Designing a nanobody against a bAvd-like protein

The target is a bAvd-like domain-containing protein from an unclassified Candidatus Hydrogenedentes organism, and the sequence may cover just one domain.

Target sequence: MNTPEIKNSDVRELRALTAWMEFLAWLLPTTEKFPKKARLTLTNRIDNLALDVAMTLTEGQYSKAPRGHIREANLLLTQLRLLLRLSHTLAFLPHKQYEYASRKIDEVGRMLGAWGKAGEKAEG

The site is mostly helical, spanning target residues Leu17 to Leu28 and Asn48 to Tyr62, with a loop from Pro4 to Ile6 alongside. The binder is a 122-residue nanobody, numbered sequentially along its chain instead of by an antibody scheme.

Starting binder: QVQLVESGGGSVQPGGSLRLSCVVSGYDFKILFSGWFRQVPGKGLEWVSGIFSSNGRTYYADSVKGRFTISQDNAKNTVYLQMNSLKPEDTAMYYCAAFVLALDTGKVYEYWGKGTQVTVSS

Computed backbone of the complex, before any changes:
């Protein structure tokens, strides 16, 4: 074993961050292909929101009280869904890619919901 | 396979500075996100700082904000942590970690270094 033992009693927390990083590996190249006129505004905002989700999940994963991080991540996901819908409406994001992104965001959202319930029981 | 090797740890007096380096080596990879974590024996792992390779955006734990600076040299696949105004509370084993895209498979893997010790004492 080459790493320290990570004390995380909820495997779903680890899976959420890993799942999100895999989504980022797809998302960042995808938004890079948006028209140049959108890159300083829409692409930048989408990328920053998605990166902020990753950091919020990282902070939550190593926190003893992650409830605030979970709430913040959910707010960021909501904003990201809105911008991805706008990207689809503007025809920057084809329907197939929009559906893929929506499914991945929903998957992580479900992981956050499960994580929040486990934290309430552990704290309560 | 990708390997992370930290260096630059050591002993310093309170108020001193150290610069940690994390060299990422391997074949057909791209670093997506890398960062520093620390652990005091008997305590949990604490996230310290992170940086996204694509745009250089940086993040810091509140406990180190304003004192530590993370940076990267993508040409050398190296991530740095400049630690200023060190306090005894910063004493810990410091680990580099990265999320890495394997270009041959398209999958993302999480890699960790073995750590470098930082000791801040009189």
């Amino acid at each position: 074993m080459n790493t320290p033992e990570i004390k995380n009693s909820d495997v779903r927390e680890l899976r959420a961050l890993t799942a999100w990083m895999e989504f980022l590996a797809w998302l960042l190249p995808t938004t890079e292909k948006f028209p140049k006129k959108a890159r300083l505004t829409l692409t930048n905002r989408i990328d920053n929101l998605a990166l902020d989700v990753a950091m919020t999940l990282t902070e939550g994963q190593y926190s003893k009280a992650p409830r605030g991080h979970i709430r913040e991540a959910n707010l960021l996901l909501t904003q990201l869904r809105l911008l991805l819908r706008l990207s689809h409406t503007l025809a920057f994001l084809p329907h197939k890619q929009y559906e893929y992104a929506s499914r991945k965001i929903d998957e992580v959202g479900r992981m956050l919901g499960a994580w929040g319930k486990a934290g309430e029981k552990a704290e309560g | 396979q990708v390997q992370l090797v930290e260096s630059g740890g050591g002993s310093v007096q309170p108020g001193g500075s150290l610069r940690l380096s994390c060299v990422v080596s391997g074949y057909d990879f791209k670093i997506l996100f890398s960062g520093w974590f620390r652990q005091v024996p008997g305590k949990g792992l604490e996230w310290v700082s992170g940086i996204f390779s694509s745009n250089g955006r940086t993040y810091y734990a509140d406990s180190v904000k304003g004192r530590f600076t993370i940076s990267q040299d993508n040409a050398k696949n190296t991530v740095y942590l400049q630690m200023n105004s060190l306090k005894p509370e910063d004493t810990a084993m410091y680990y580099c970690a990265a999320f890495v895209l394997a270009l041959d498979t398209g999958k993302v893997y999480e890699y960790w270094g073995k750590g470098t010790q930082v000791t801040v004492s009189s």

All structures and outcomes here are computed, and none has been tested experimentally. Each candidate is made from the best design so far and compared with it. Mutations always refer to the binder.

What does E110L do to a binder whose CDR3 Glu110 only grazes target Tyr62 and Thr18? The candidate is far inferior by the score and is dropped. It cannot be placed reliably on the target, so contacts offer no explanation, though this position may prefer a polar side chain.

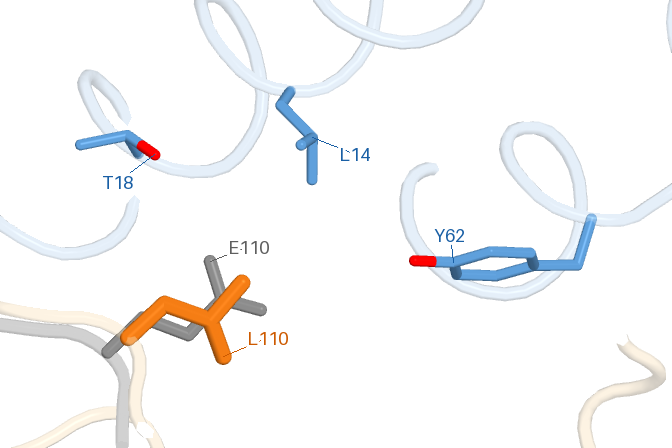
E110L near target Leu14, Thr18 and Tyr62, with the old side chain gray, the new one orange and target residues blue. Only one of the repeated predictions is pictured each time, with dashes for its possible hydrogen bonds; the description keeps to bonds found in a majority of the models.

How does K30I/F33I/L103R fare, when CDR1 Phe33 rests on target Met21 and Met55 and the other two residues make no steady contact? It is inferior by the score and is set aside. Its placement is uncertain. Losing the ring between the methionines may matter, but the mutations cannot be separated.

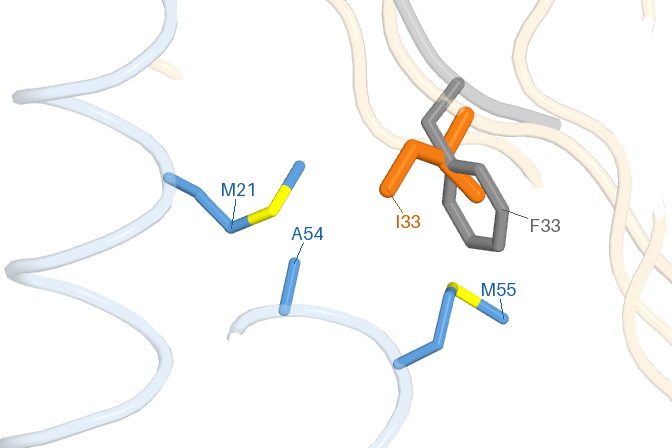
F33I near target Met21, Ala54 and Met55.

What about F33I/Y59R/L101I? Besides replacing Phe33, it removes CDR2 Tyr59, which hydrogen-bonds to target Asp52 and lies against Met55, and CDR3 Leu101, which brushes target Ala25. A weaker binder is expected, so the starting design stays. The binder shifts: Ile33 meets target Leu51 and Met55 but misses Met21, and Ile101 has no steady partner. Arg59 hydrogen-bonds to target Thr56 and forms salt bridges with Glu59 and Glu72, while binder Trp47 loses target Met55 and Thr58. The new charge pairs apparently do not repay the lost packing.

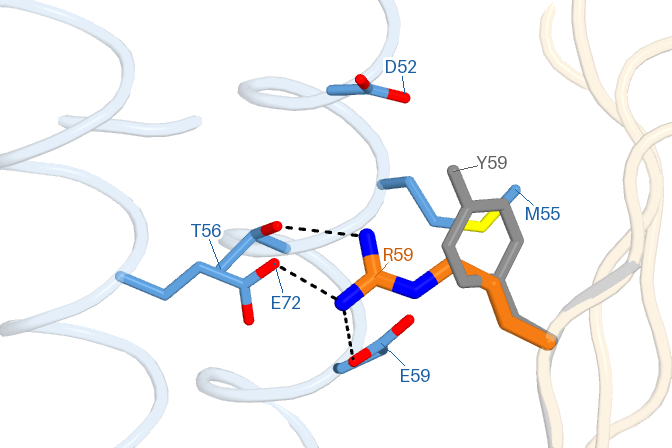
Y59R with target Asp52, Met55, Thr56, Glu59 and Glu72, the old binder laid onto the new pose.

What follows from F33Y/E110L, changing both the ring on the target's methionines and the glutamate near its Tyr62? The pair is computed to be unfavorable and is discarded. No dependable pose emerges. Since E110L is unfavorable alone, this says little about Tyr33.

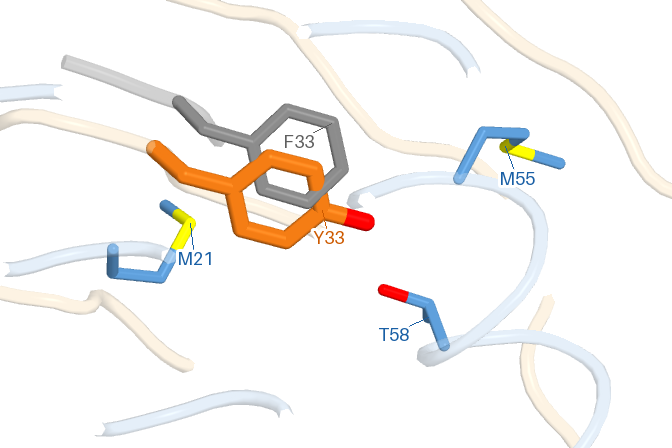
F33Y near target Met21, Met55 and Thr58.

How does F52L/S54W/F99Y compare? In CDR2, Phe52 covers target Leu51, Ala54 and Met55, and Ser54 skims target Leu28; CDR3 Phe99 sits on target Leu17, Thr18 and Met21. The candidate is expected to be a much weaker binder and is not kept. Its pose is unresolved, and any of these mutations could be responsible.

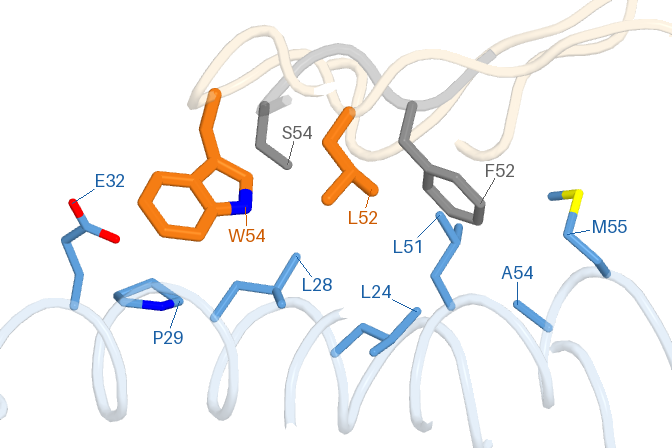
F52L and S54W near target Leu24, Leu28, Leu51, Ala54 and Met55.

What happens with F33Y/S54V, at the ring contacting target Met21 and Met55 and the serine just reaching target Leu28? This candidate is far superior by the score and becomes the best design so far. Tyr33 keeps both methionines, and Val54 settles against Leu28. Binder Arg57 gives up its hydrogen bond to target Asn48 but joins Tyr59 against target Leu51, and Tyr59 gains a hydrogen bond to the target's Asp52 backbone. A small hydrophobic group plausibly suits Leu28 better than a hydroxyl does, although the pair shares the credit.

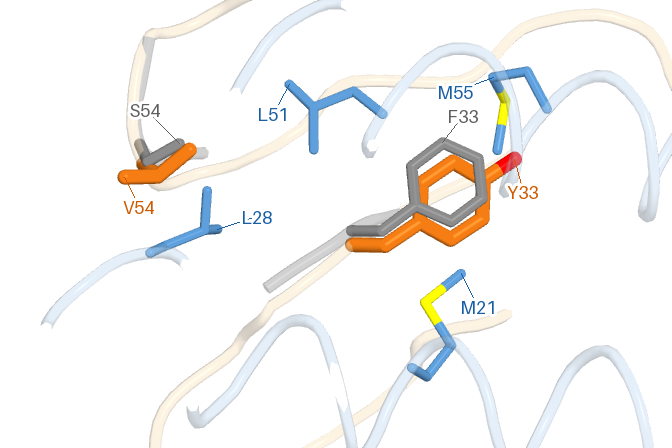
F33Y and S54V with target Met21, Leu28, Leu51 and Met55.

What comes of S34T/F99W/L101V, given that Ser34 has no steady contact, Phe99 now touches target Leu17 and Met21, and Leu101 grazes target Ala25? The combination is computed to be favorable, and all three mutations are carried forward. Trp99 lies on Met21, Thr34 has no steady partner and Val101 still only grazes Ala25. These contacts do not explain the gain.

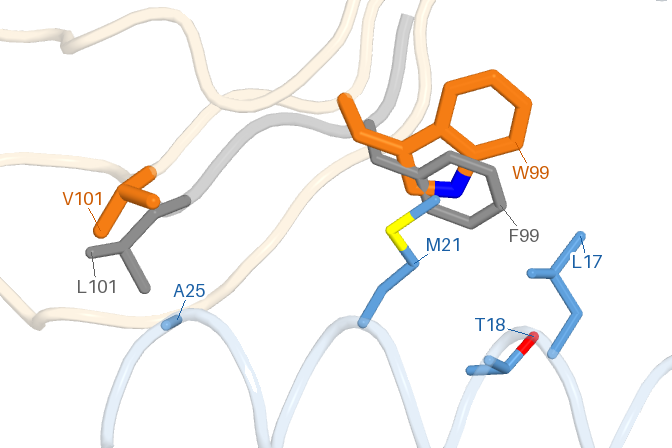
F99W and L101V with target Leu17, Thr18, Met21 and Ala25.

What is the effect of R57H/G106F? CDR2 Arg57 lies along target Asn48 and Leu51 and forms a salt bridge with Asp52, while CDR3 Gly106 brushes target Ala25. A much weaker binder is expected, and the candidate is dropped. His57 hardly reaches the target, Phe106 finds no steady contact, and binder Asn55 and Tyr59 each lose a hydrogen bond. Shorter and mostly neutral, histidine probably cannot replace arginine beside the aspartate.

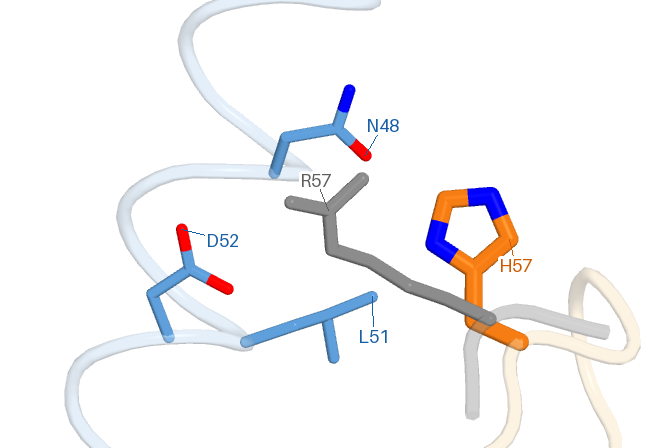
R57H with target Asn48, Leu51 and Asp52.

How does L32M turn out, where CDR1 Leu32 now rests on target Leu24? It is computed to be strongly unfavorable and is left behind. Met32 touches target Met21, Leu24 and Ala25, but binder Val54 loses target Leu28, binder Asn55 loses target Asn48, and binder Tyr59 loses target Leu51. Despite some gains elsewhere, the longer side chain seems to unsettle CDR2.

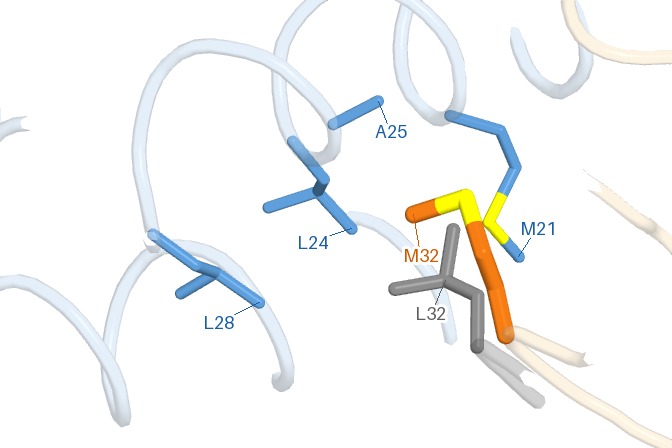
L32M with target Met21, Leu24, Ala25 and Leu28.

What about F52L/W99F, with Phe52 spanning target Leu24, Leu51, Ala54 and Met55, and Trp99 on target Met21? The candidate is far inferior by the score and is rejected. It has no trustworthy pose. Earlier designs are placed on the target with Phe99, so losing the ring at 52 is the likelier cause.

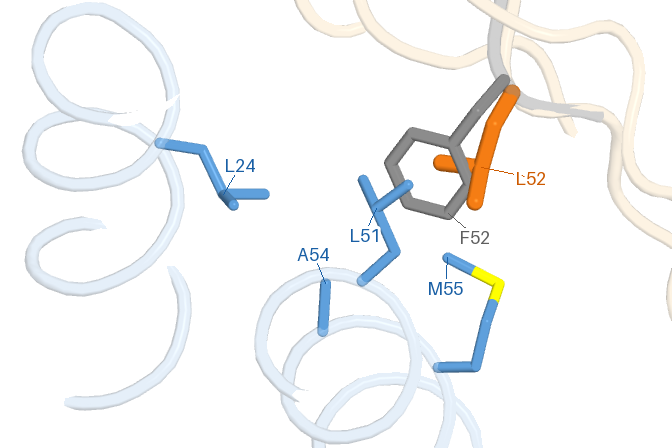
F52L near target Leu24, Leu51, Ala54 and Met55.

What does L32Y do in place of the leucine on target Leu24? It is expected to make a much weaker binder, so Leu32 stays. Tyr32 trades target Leu24 for Ala25. Binder Arg57 gains a hydrogen bond to target Asn48, but binder Asn55 loses its own, and Tyr59 loses its bond to the target backbone. Like methionine, tyrosine may fit poorly enough here to disturb CDR2.

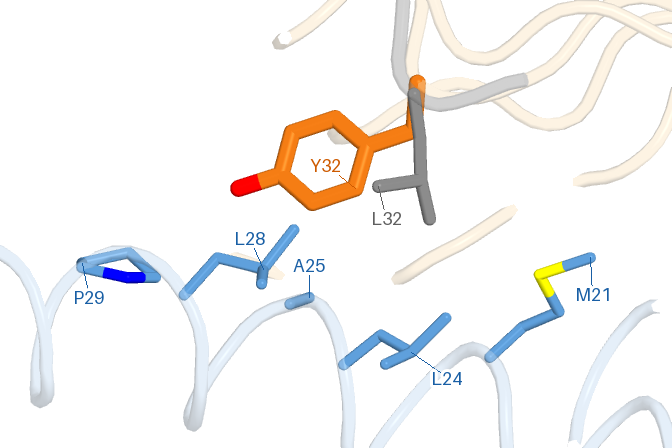
L32Y with target Met21, Leu24, Ala25 and Leu28.

How does N55F/R57Y fare, replacing Asn55, which hydrogen-bonds to target Asn48, and Arg57, which pairs with target Asp52? It is computed to be strongly unfavorable and is not adopted. Phe55 takes over target Leu28 from binder Val54, and Tyr57 touches target Leu51. The hydrogen bond and salt bridge are gone, suggesting that aromatic packing is a poor substitute on this polar patch.

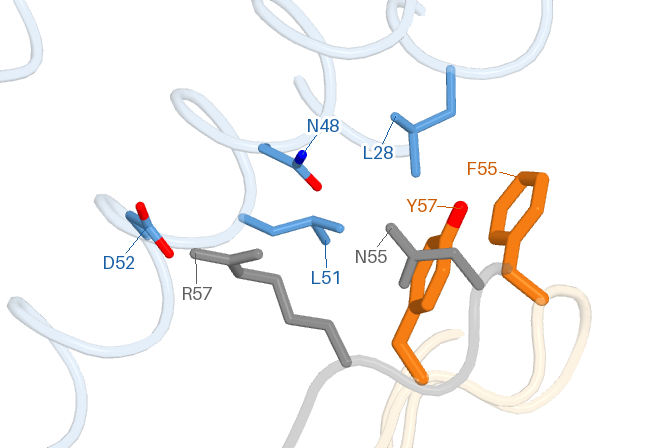
N55F and R57Y with target Leu28, Asn48, Leu51 and Asp52.

What results from F52Y/W99R/G106S, which alters the ring spanning target Leu24, Leu51, Ala54 and Met55, the tryptophan on target Met21 and the glycine near target Ala25? The candidate is far inferior by the score and goes no further. Tyr52 keeps only Leu51 and Ala54, Arg99 lies on target Leu17 and Met21, and Ser106 has no steady contact. Binder Tyr33 also loses Met21. A hydroxyl and a charge may both be costly on this hydrophobic surface, though neither is tested alone.

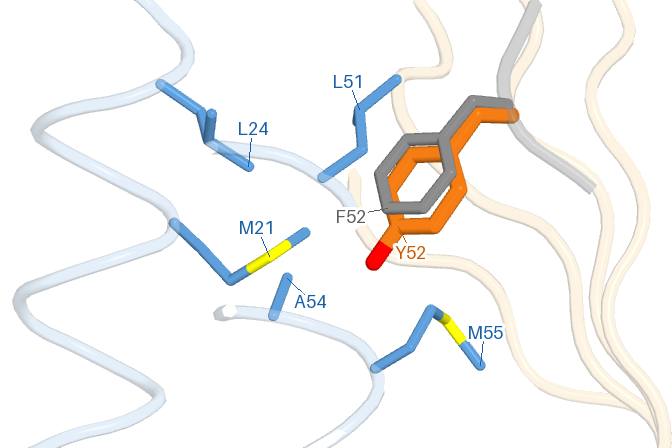
F52Y with target Met21, Leu24, Leu51, Ala54 and Met55.

What happens under F52L/R57L/Y59F? It replaces that same Phe52, the Arg57 paired with target Asp52, and Tyr59, which hydrogen-bonds to the side chain and backbone of that aspartate. The expected binding is much weaker, and the candidate is discarded. No reliable pose is found. Stripping the polar groups facing Asp52 may contribute, but every candidate carrying F52L has been this hard to place.

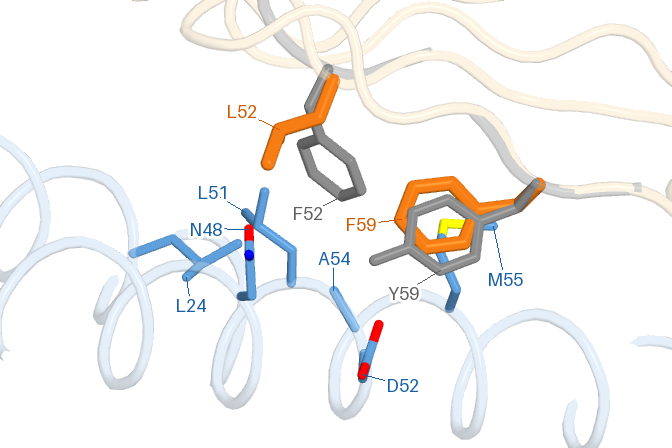
Y59F and F52L near target Leu51, Asp52, Ala54 and Met55, the variant laid onto the earlier design's pose.

What does E110R do, now that Glu110 has no steady target contact? It is superior by the score and is kept. Arg110 hydrogen-bonds to target Tyr62, while binder Trp112 loses contact with target Thr3. Arginine's long polar side chain probably supplies a bond that glutamate does not hold and leucine's side chain cannot make.

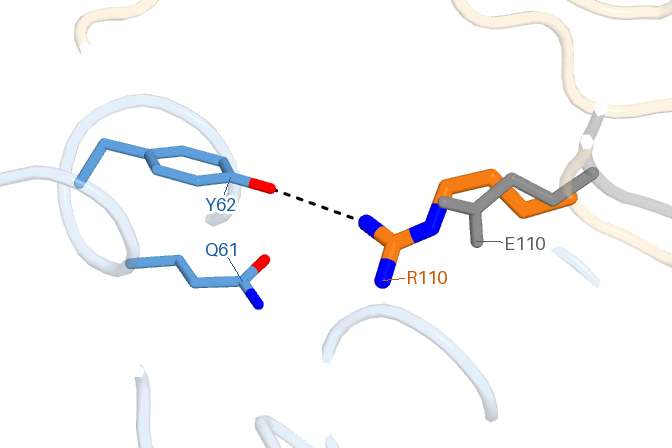
E110R with target Gln61 and Tyr62.

The best design overall carries F33Y/S34T/S54V/F99W/L101V/E110R. It is far superior to the start by the score, and its interface is predicted with confidence.

Final binder: QVQLVESGGGSVQPGGSLRLSCVVSGYDFKILYTGWFRQVPGKGLEWVSGIFSVNGRTYYADSVKGRFTISQDNAKNTVYLQMNSLKPEDTAMYYCAAWVVALDTGKVYRYWGKGTQVTVSS

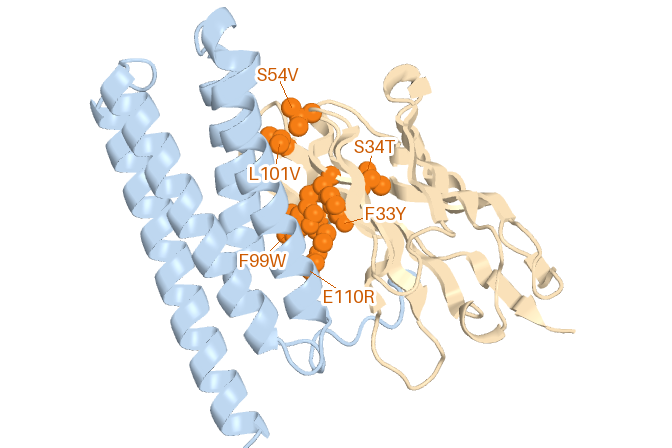
The final complex, with the target pale blue, the binder pale orange and side chains that differ from the start as orange spheres.

The predictions favor aromatic cover for the target's hydrophobic center: binder Tyr33 on Met21 and Met55, binder Phe52 on Leu51, Ala54 and Met55, and binder Trp99 on Leu17, Thr18 and Met21. Beside these they favor compact hydrophobic residues, with Leu32 near target Ala25 and Val54 on target Leu28. Framework Phe37, Leu45, Trp47 and Trp112, never varied, cover the target's Ile6, Met55, Thr58, Glu59 and Tyr62.

At the edges, the predictions favor polar partners: binder Asn55 for target Asn48, binder Arg57 and Tyr59 for target Asp52, and binder Arg110 for target Tyr62. They disfavor methionine or tyrosine at binder position 32 and leucine at 110. Combinations that remove the ring at 33, replace Phe52 or give up the Arg57 salt bridge are also best avoided, although those mutations are never tested singly.